User: A lone tyrosine sits among the largely acidic residues of a site on a bacterial CsbD-like domain-containing protein. What makes a nanobody better suited to this surface?

The target is: MNWDRIEGNWKQFRGKVRERWGRLTDDDLDVINGNRQQLAGKLQENYGIAKDAADDEIEEFCRDIRDVQVNPKM

The starting nanobody is: QVQLVESGGGMVQPGGSLRLSCAASGFTFSETSMSWVRRAPGKGPEWVSTIYKSGNYTYYADSVKGRFTISRDNAKNTLYLQMNSLKPEDTALYYCARGSFFLLGGGLFAYWGQGTQVTVSS

Computed backbone of the complex, before any changes:
Amino acid sequence: MNWDRIEGNWKQFRGKVRERWGRLTDDDLDVINGNRQQLAGKLQENYGIAKDAADDEIEEFCRDIRDVQVNPKM
Amino acid sequence: QVQLVESGGGMVQPGGSLRLSCAASGFTFSETSMSWVRRAPGKGPEWVSTIYKSGNYTYYADSVKGRFTISRDNAKNTLYLQMNSLKPEDTALYYCARGSFFLLGGGLFAYWGQGTQVTVSS
């Protein structure tokens, strides 16, 4: 999954983002609104990590979502 | 299939040192953030440290900062934890885990090894 597809379908993916990063609030998710840089900023703020670490988090999230979509049953 | 195999645990006196290793297979290790997590007797899992794939970014729980050092060797698909100045409260089963901070915050796809026991006692 690439981020462009997540951004264009943010309503479908915001729940998965919240599940992945439990410190993000509904207000945070509204600010993010599918913007990758906004998500990176919220991760830096909420977890106290560097920008490159936040970018790694997002890249790994995109990789993991594809695994979930491939197994739709159960 | 993802496999994580921890080793290097043992018994040591307070002030001692141990080096834990984790052999990883079944995924692209060099593209994956890795963590150490520990479980003390009667307690739930406690995040210890995370190392990101992007260079020198390492993070530690306050309880281990300055004493523990996480490292990785991507050529050998191996994660390490150097533990110095060990204390009785470090006694726990130590797990190698795929993933980062969110592991303790409810990550649903975290993978754990079998663990290696560290016992710090007189």

Expert: We can compare each mutant with the best design so far. Every structure and binding effect here is a computer prediction, not a measurement.

User: How do tyrosine in place of the binder's Thr32 and alanine in place of its Phe102 together affect the bound state?

Expert: It is predicted to be stabilised, and both swaps are kept. In CDR1, Tyr32 rests against the target's Glu60 and Arg63, which threonine only grazes, and neighbouring Glu31 gains packing and a salt bridge with that arginine. In CDR3, Ala102 meets target Tyr47, whereas phenylalanine lies against target Arg20 and Glu57. This mutant alone cannot apportion the credit.

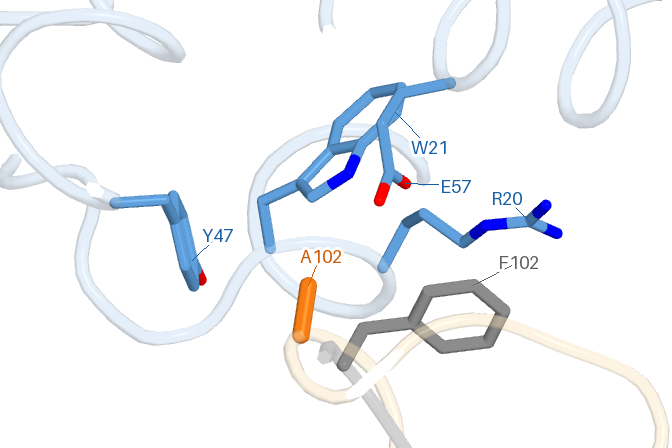
Alanine in place of Phe102, with the old side chain gray, the new one orange, and target Arg20, Trp21, Tyr47 and Glu57 blue. Only one of the repeated predictions is pictured each time, with dashes for its possible hydrogen bonds; the text counts only contacts that most of the models share.

User: What happens to binding with phenylalanine in place of Tyr32?

Expert: It likely goes down, so tyrosine stays. Without its hydroxyl, the ring only brushes target Glu60 and Arg63, and binder Glu31 loses its packing. The hydroxyl may help seat a large ring among charged side chains.

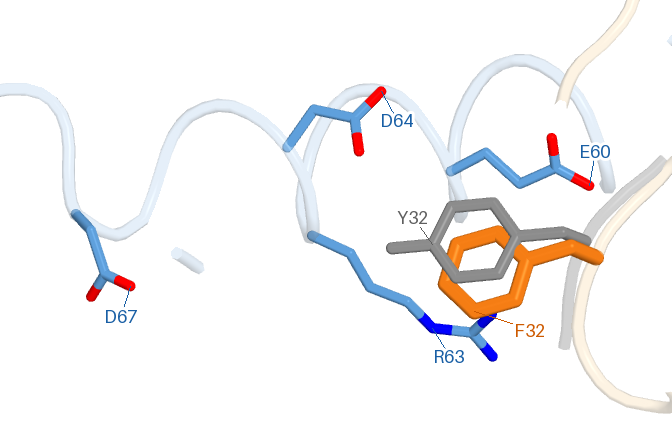
Phenylalanine in place of Tyr32, beside target Glu60, Arg63, Asp64 and Asp67.

User: Is valine in place of Tyr59 likely to harm binding?

Expert: Yes, likely severely. This CDR2 tyrosine lies against target Ile49 and hydrogen-bonds to the backbone of Ala50. Valine, apparently too short, makes no lasting contact, and binder Tyr57 also loses its hydrogen bond to target Asp52.

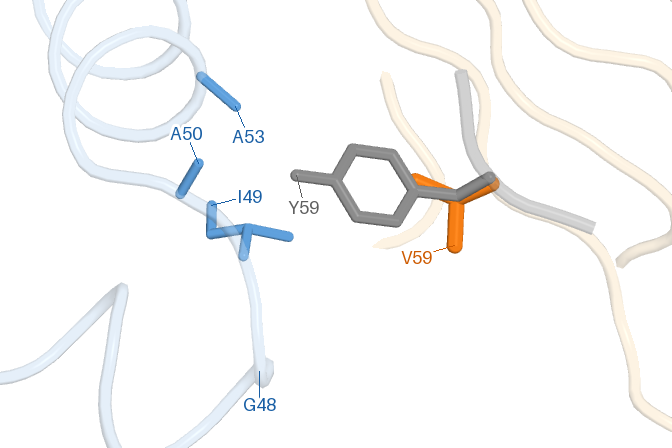
Valine in place of Tyr59, near target Gly48, Ile49, Ala50 and Ala53.

User: How would you characterise the impact of tryptophan in place of Tyr59?

Expert: The modelled bound state is strongly destabilised. No reliable arrangement emerges, so tryptophan's contacts are unknown. Its larger ring may be unable to reproduce tyrosine's fit against target Ile49 and Ala50.

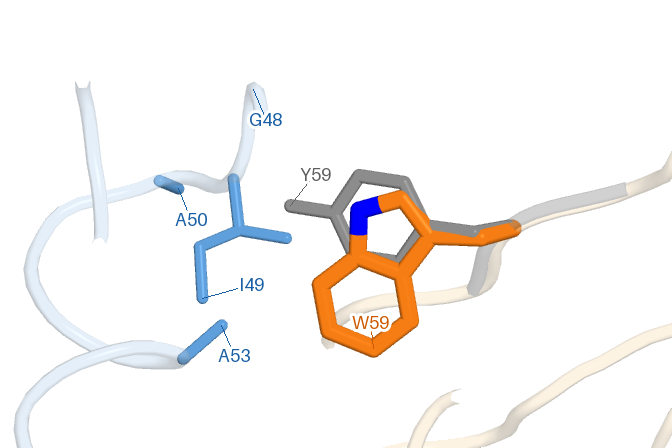
Tryptophan in place of Tyr59, laid onto the earlier design's pose, near target Ile49 and Ala50.

User: What does glutamate in place of Tyr52 do to binding?

Expert: It likely drops sharply, and the nanobody cannot be placed with confidence. In CDR2, Tyr52 covers target Ala53, Asp56 and Glu57 and hydrogen-bonds to the last. Glutamate removes the ring and brings a negative charge that those acids probably repel.

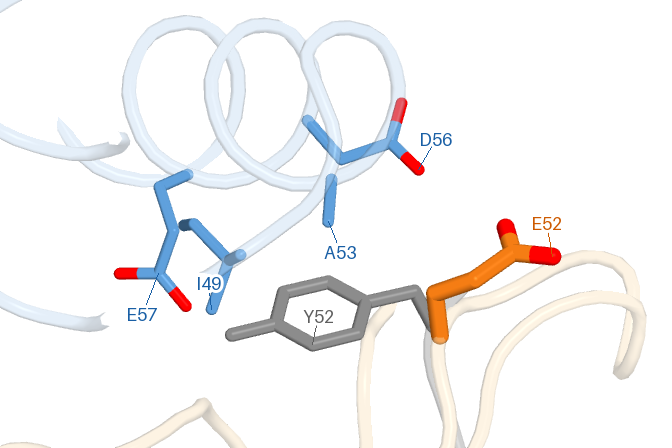
Glutamate in place of Tyr52, with target Ile49, Ala53, Asp56 and Glu57.

User: Would serine in place of Tyr57 hurt binding?

Expert: Yes, it likely would. This CDR2 tyrosine leans on target Ala50 and Asp52 and hydrogen-bonds to the aspartate. Serine keeps a hydroxyl but seemingly lacks the reach, holding no steady contact. New packing between binder Tyr59 and target Ala53 does not compensate.

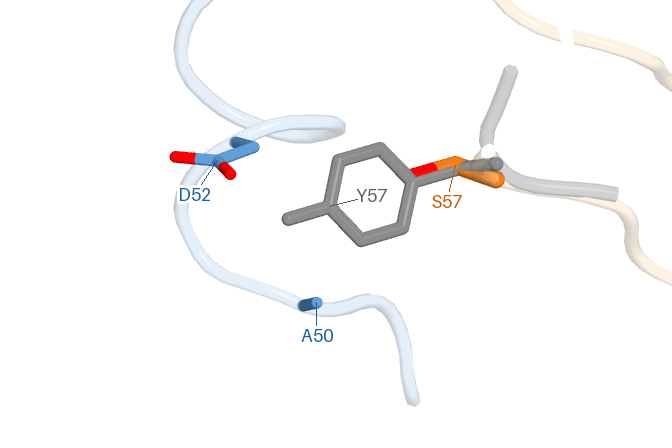
Serine in place of Tyr57, beside target Ala50 and Asp52.

User: How does the bound state respond to valine in place of Tyr52 plus methionine in place of Phe101?

Expert: It is predicted to be greatly destabilised, with no trustworthy structure. Two rings go at once: Tyr52 from the target's acidic helix, and CDR3's Phe101 from target Tyr47 and Ile49. Either loss, or both, could be responsible.

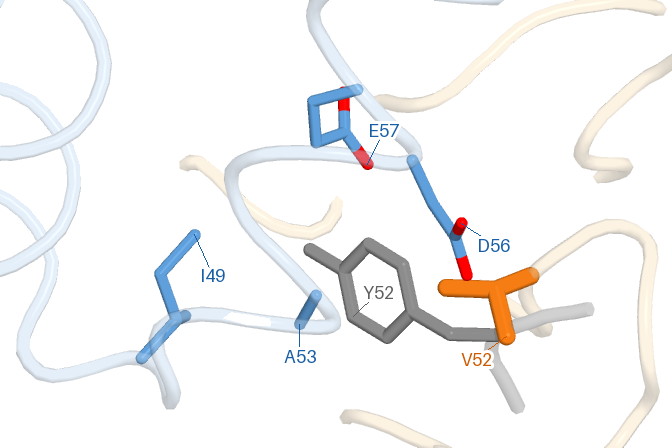
Valine in place of Tyr52, with target Ile49, Ala53, Asp56 and Glu57.

User: What happens with asparagine in place of Tyr52 and histidine in place of Tyr57?

Expert: Binding likely falls steeply. His57 still touches and hydrogen-bonds to target Asp52, but Asn52 merely skims target Asp56. The nanobody shifts, and its Lys53 and Ser54 lose backbone hydrogen bonds to Asp56, although its Ser33 gains a bond to target Glu57. Smaller polar groups seem a poor substitute for this pair of rings.

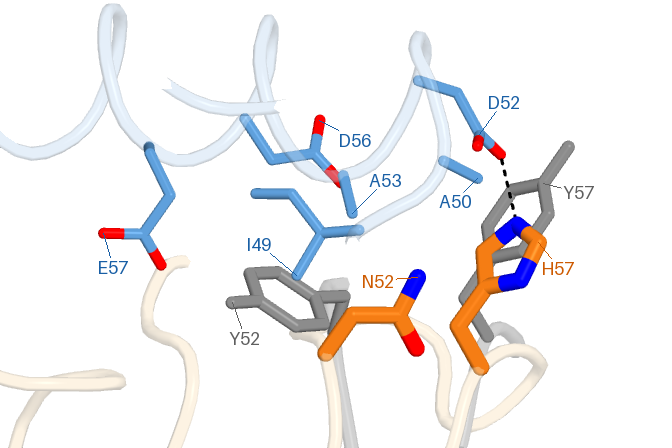
Asparagine in place of Tyr52 and histidine in place of Tyr57, near target Asp52, Asp56 and Glu57.

User: Is tryptophan in place of Tyr57, with phenylalanine in place of Tyr59, likely to harm binding?

Expert: Yes, likely a great deal, and the bound geometry is unresolved. Phenylalanine lacks the hydroxyl that bonds to target Ala50's backbone, and tryptophan changes the shape offered to target Asp52. Aromatic character alone appears insufficient, though neither swap can be singled out.

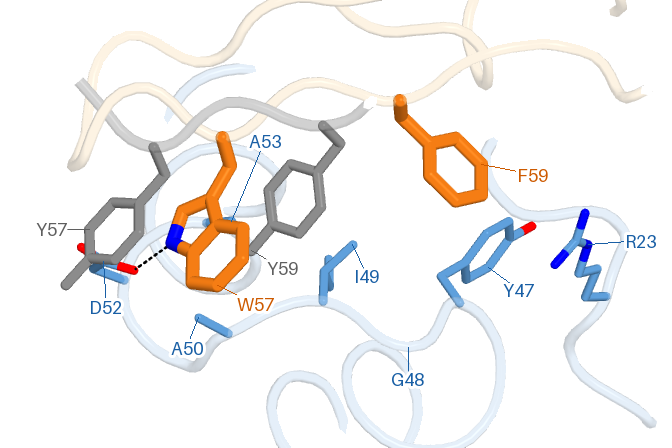
Tryptophan in place of Tyr57 and phenylalanine in place of Tyr59, near target Ile49, Ala50 and Asp52.

User: What is the impact of histidine in place of Tyr32?

Expert: The computed bound state is destabilised. Like phenylalanine, histidine hardly reaches target Glu60 and Arg63, and binder Glu31 again loses its packing. Making the ring polar does not appear to be enough.

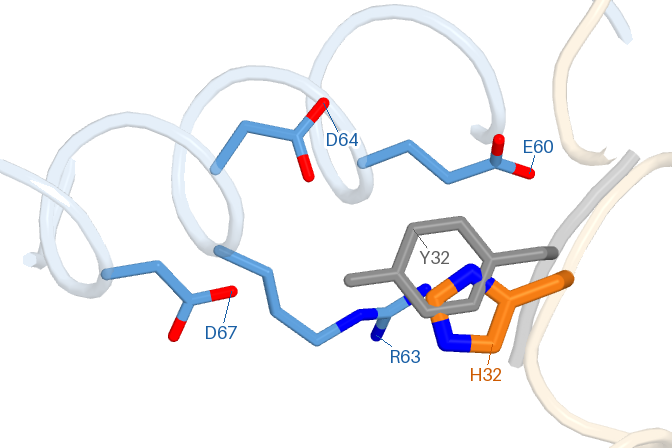
Histidine in place of Tyr32, beside target Glu60, Arg63, Asp64 and Asp67.

User: What happens to binding with glutamate in place of Gly105?

Expert: It likely goes up, making this the best design so far. Glycine has no stable contact from this CDR3 position, while glutamate lies against target Arg23 and forms a salt bridge. That charge pairing plausibly explains the gain, which comes despite binder Glu31 losing its packing against target Arg63.

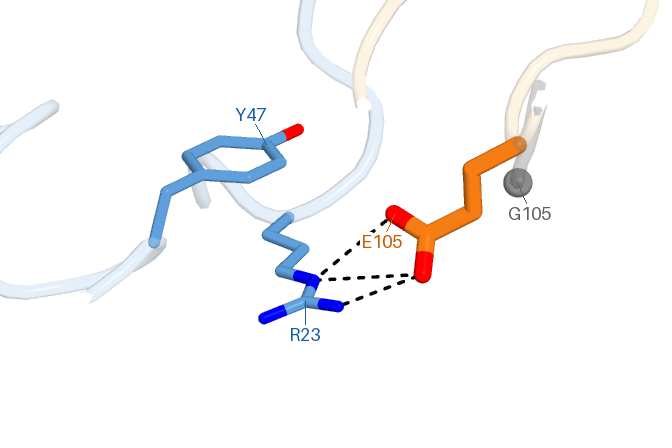
Glutamate in place of Gly105, with target Arg23 and Tyr47.

User: Is serine in place of Gly106 likely to harm binding?

Expert: No, it is likely beneficial, and it is carried forward. Serine lightly touches target Glu19 and Arg20, where glycine holds no contact, and binder Glu31 regains its packing. These small changes explain little, though serine might also make CDR3 less flexible.

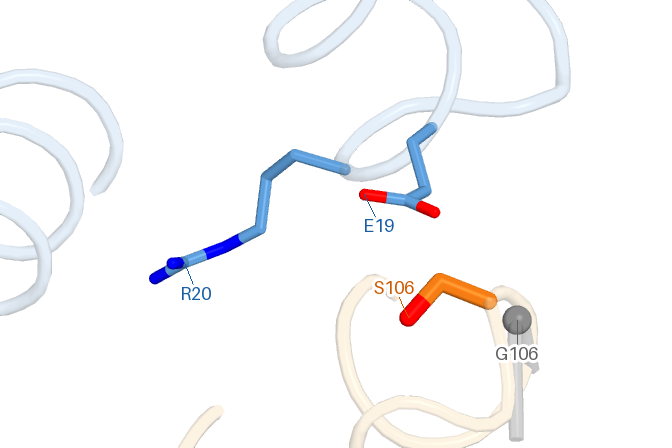
Serine in place of Gly106, near target Glu19 and Arg20.

User: How does threonine in place of Tyr32, restoring the original residue, affect the bound state?

Expert: Its predicted stability is essentially unaltered, so tyrosine remains. Threonine only grazes target Glu60 and Arg63, and binder Glu31 loses its packing and salt bridge, but binder Ser54 gains hydrogen bonds to target Asp56. A ring here thus seems dispensable, suggesting that Ala102 supplies the first mutant's gain, although the surrounding design now differs.

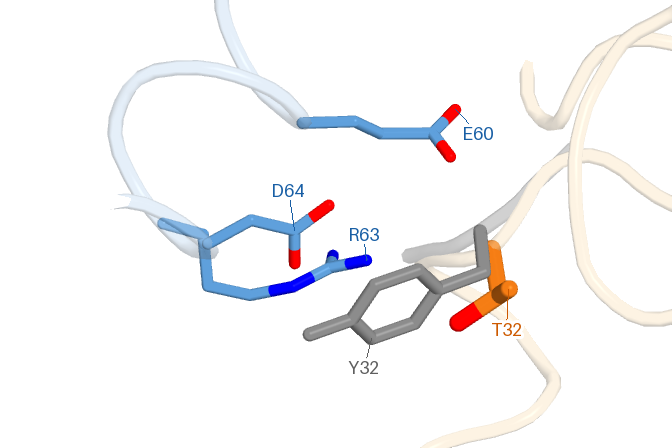
Threonine in place of Tyr32, beside target Glu60, Arg63 and Asp64.

User: What becomes of binding with histidine in place of Tyr52?

Expert: It likely goes far down, with no dependable placement of the nanobody. The smaller ring presumably cannot both cover target Ala53 and Asp56 and reach Glu57 for a hydrogen bond, as tyrosine does.

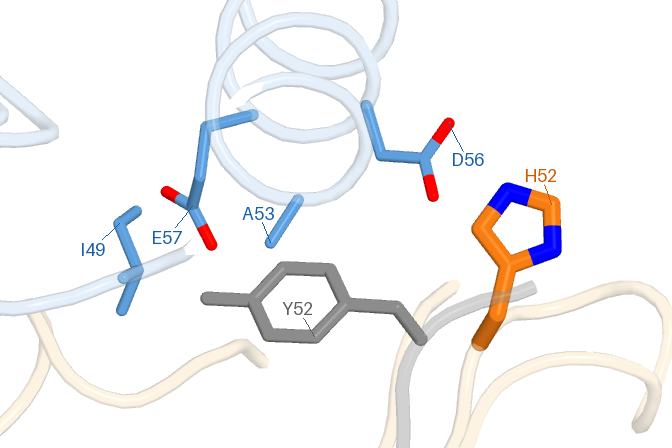
Histidine in place of Tyr52, with target Ile49, Ala53, Asp56 and Glu57.

User: Would alanine in place of Ser33 hurt binding?

Expert: No, it likely helps, and the swap is kept. This CDR1 position loses its side-chain hydrogen bond to target Glu60 but retains the backbone one. Binder Lys53 also no longer sits close to the positive charge of target Arg63. Reduced repulsion may contribute, and serine's bond may scarcely repay the cost of shedding water.

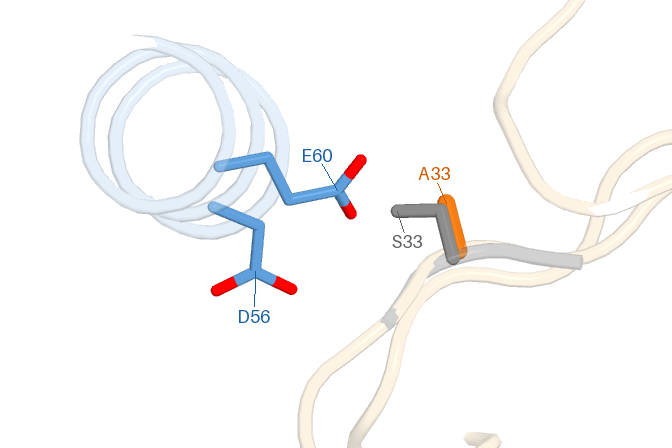
Alanine in place of Ser33, near target Asp56 and Glu60.

User: How would you characterise the impact of glutamine in place of Ser106?

Expert: The modelled bound state is about as stable, so serine stays. Serine by now rests against target Arg20, whereas glutamine hydrogen-bonds to the backbone of target Glu19 and Gly22. The exchange appears roughly even.

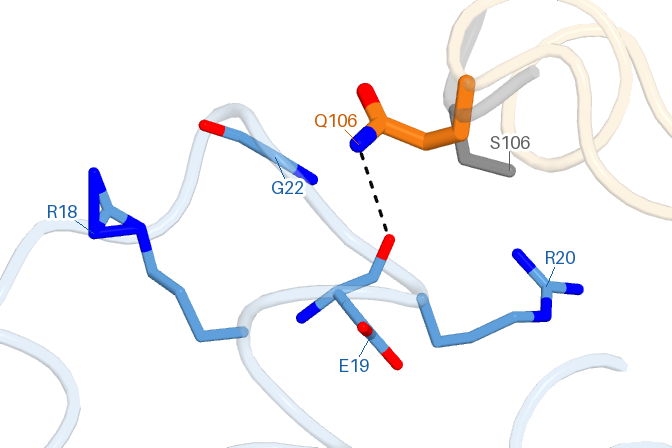
Glutamine in place of Ser106, with target Arg18, Glu19, Arg20 and Gly22.

User: Which design comes out best overall?

Expert: The one carrying Tyr32, Ala33, Ala102, Glu105 and Ser106. It is predicted to bind far better than the start, with a confidently modelled interface.

Its sequence is: QVQLVESGGGMVQPGGSLRLSCAASGFTFSEYAMSWVRRAPGKGPEWVSTIYKSGNYTYYADSVKGRFTISRDNAKNTLYLQMNSLKPEDTALYYCARGSFALLESGLFAYWGQGTQVTVSS

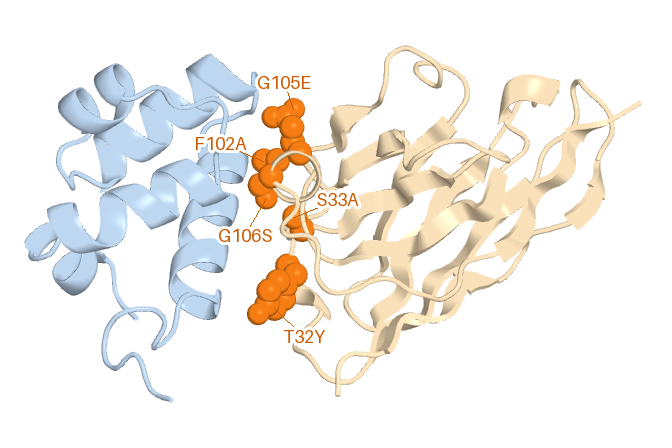
The whole final complex, with the target pale blue, the binder pale orange, and side chains that differ from the start as orange spheres.

User: So what does this target want from a binder?

Expert: Above all, the predictions favor three CDR2 tyrosines that combine packing with hydrogen bonding: Tyr52 to target Glu57, Tyr57 to target Asp52, and Tyr59 to target Ala50's backbone. Binder Lys53 pairs with target Asp56 and Glu59, binder Glu31 with target Arg63, and binder Phe101 covers target Tyr47 and Ile49, though none of these three is tested alone.

In CDR3, they favor a negative charge at 105 facing target Arg23, serine or glutamine at 106, and probably a small side chain at 102. In CDR1, they favor alanine at 33 and tyrosine or threonine at 32, over phenylalanine or histidine. They argue most strongly against replacing the CDR2 tyrosines, especially Tyr52 and Tyr59, even with other aromatic residues.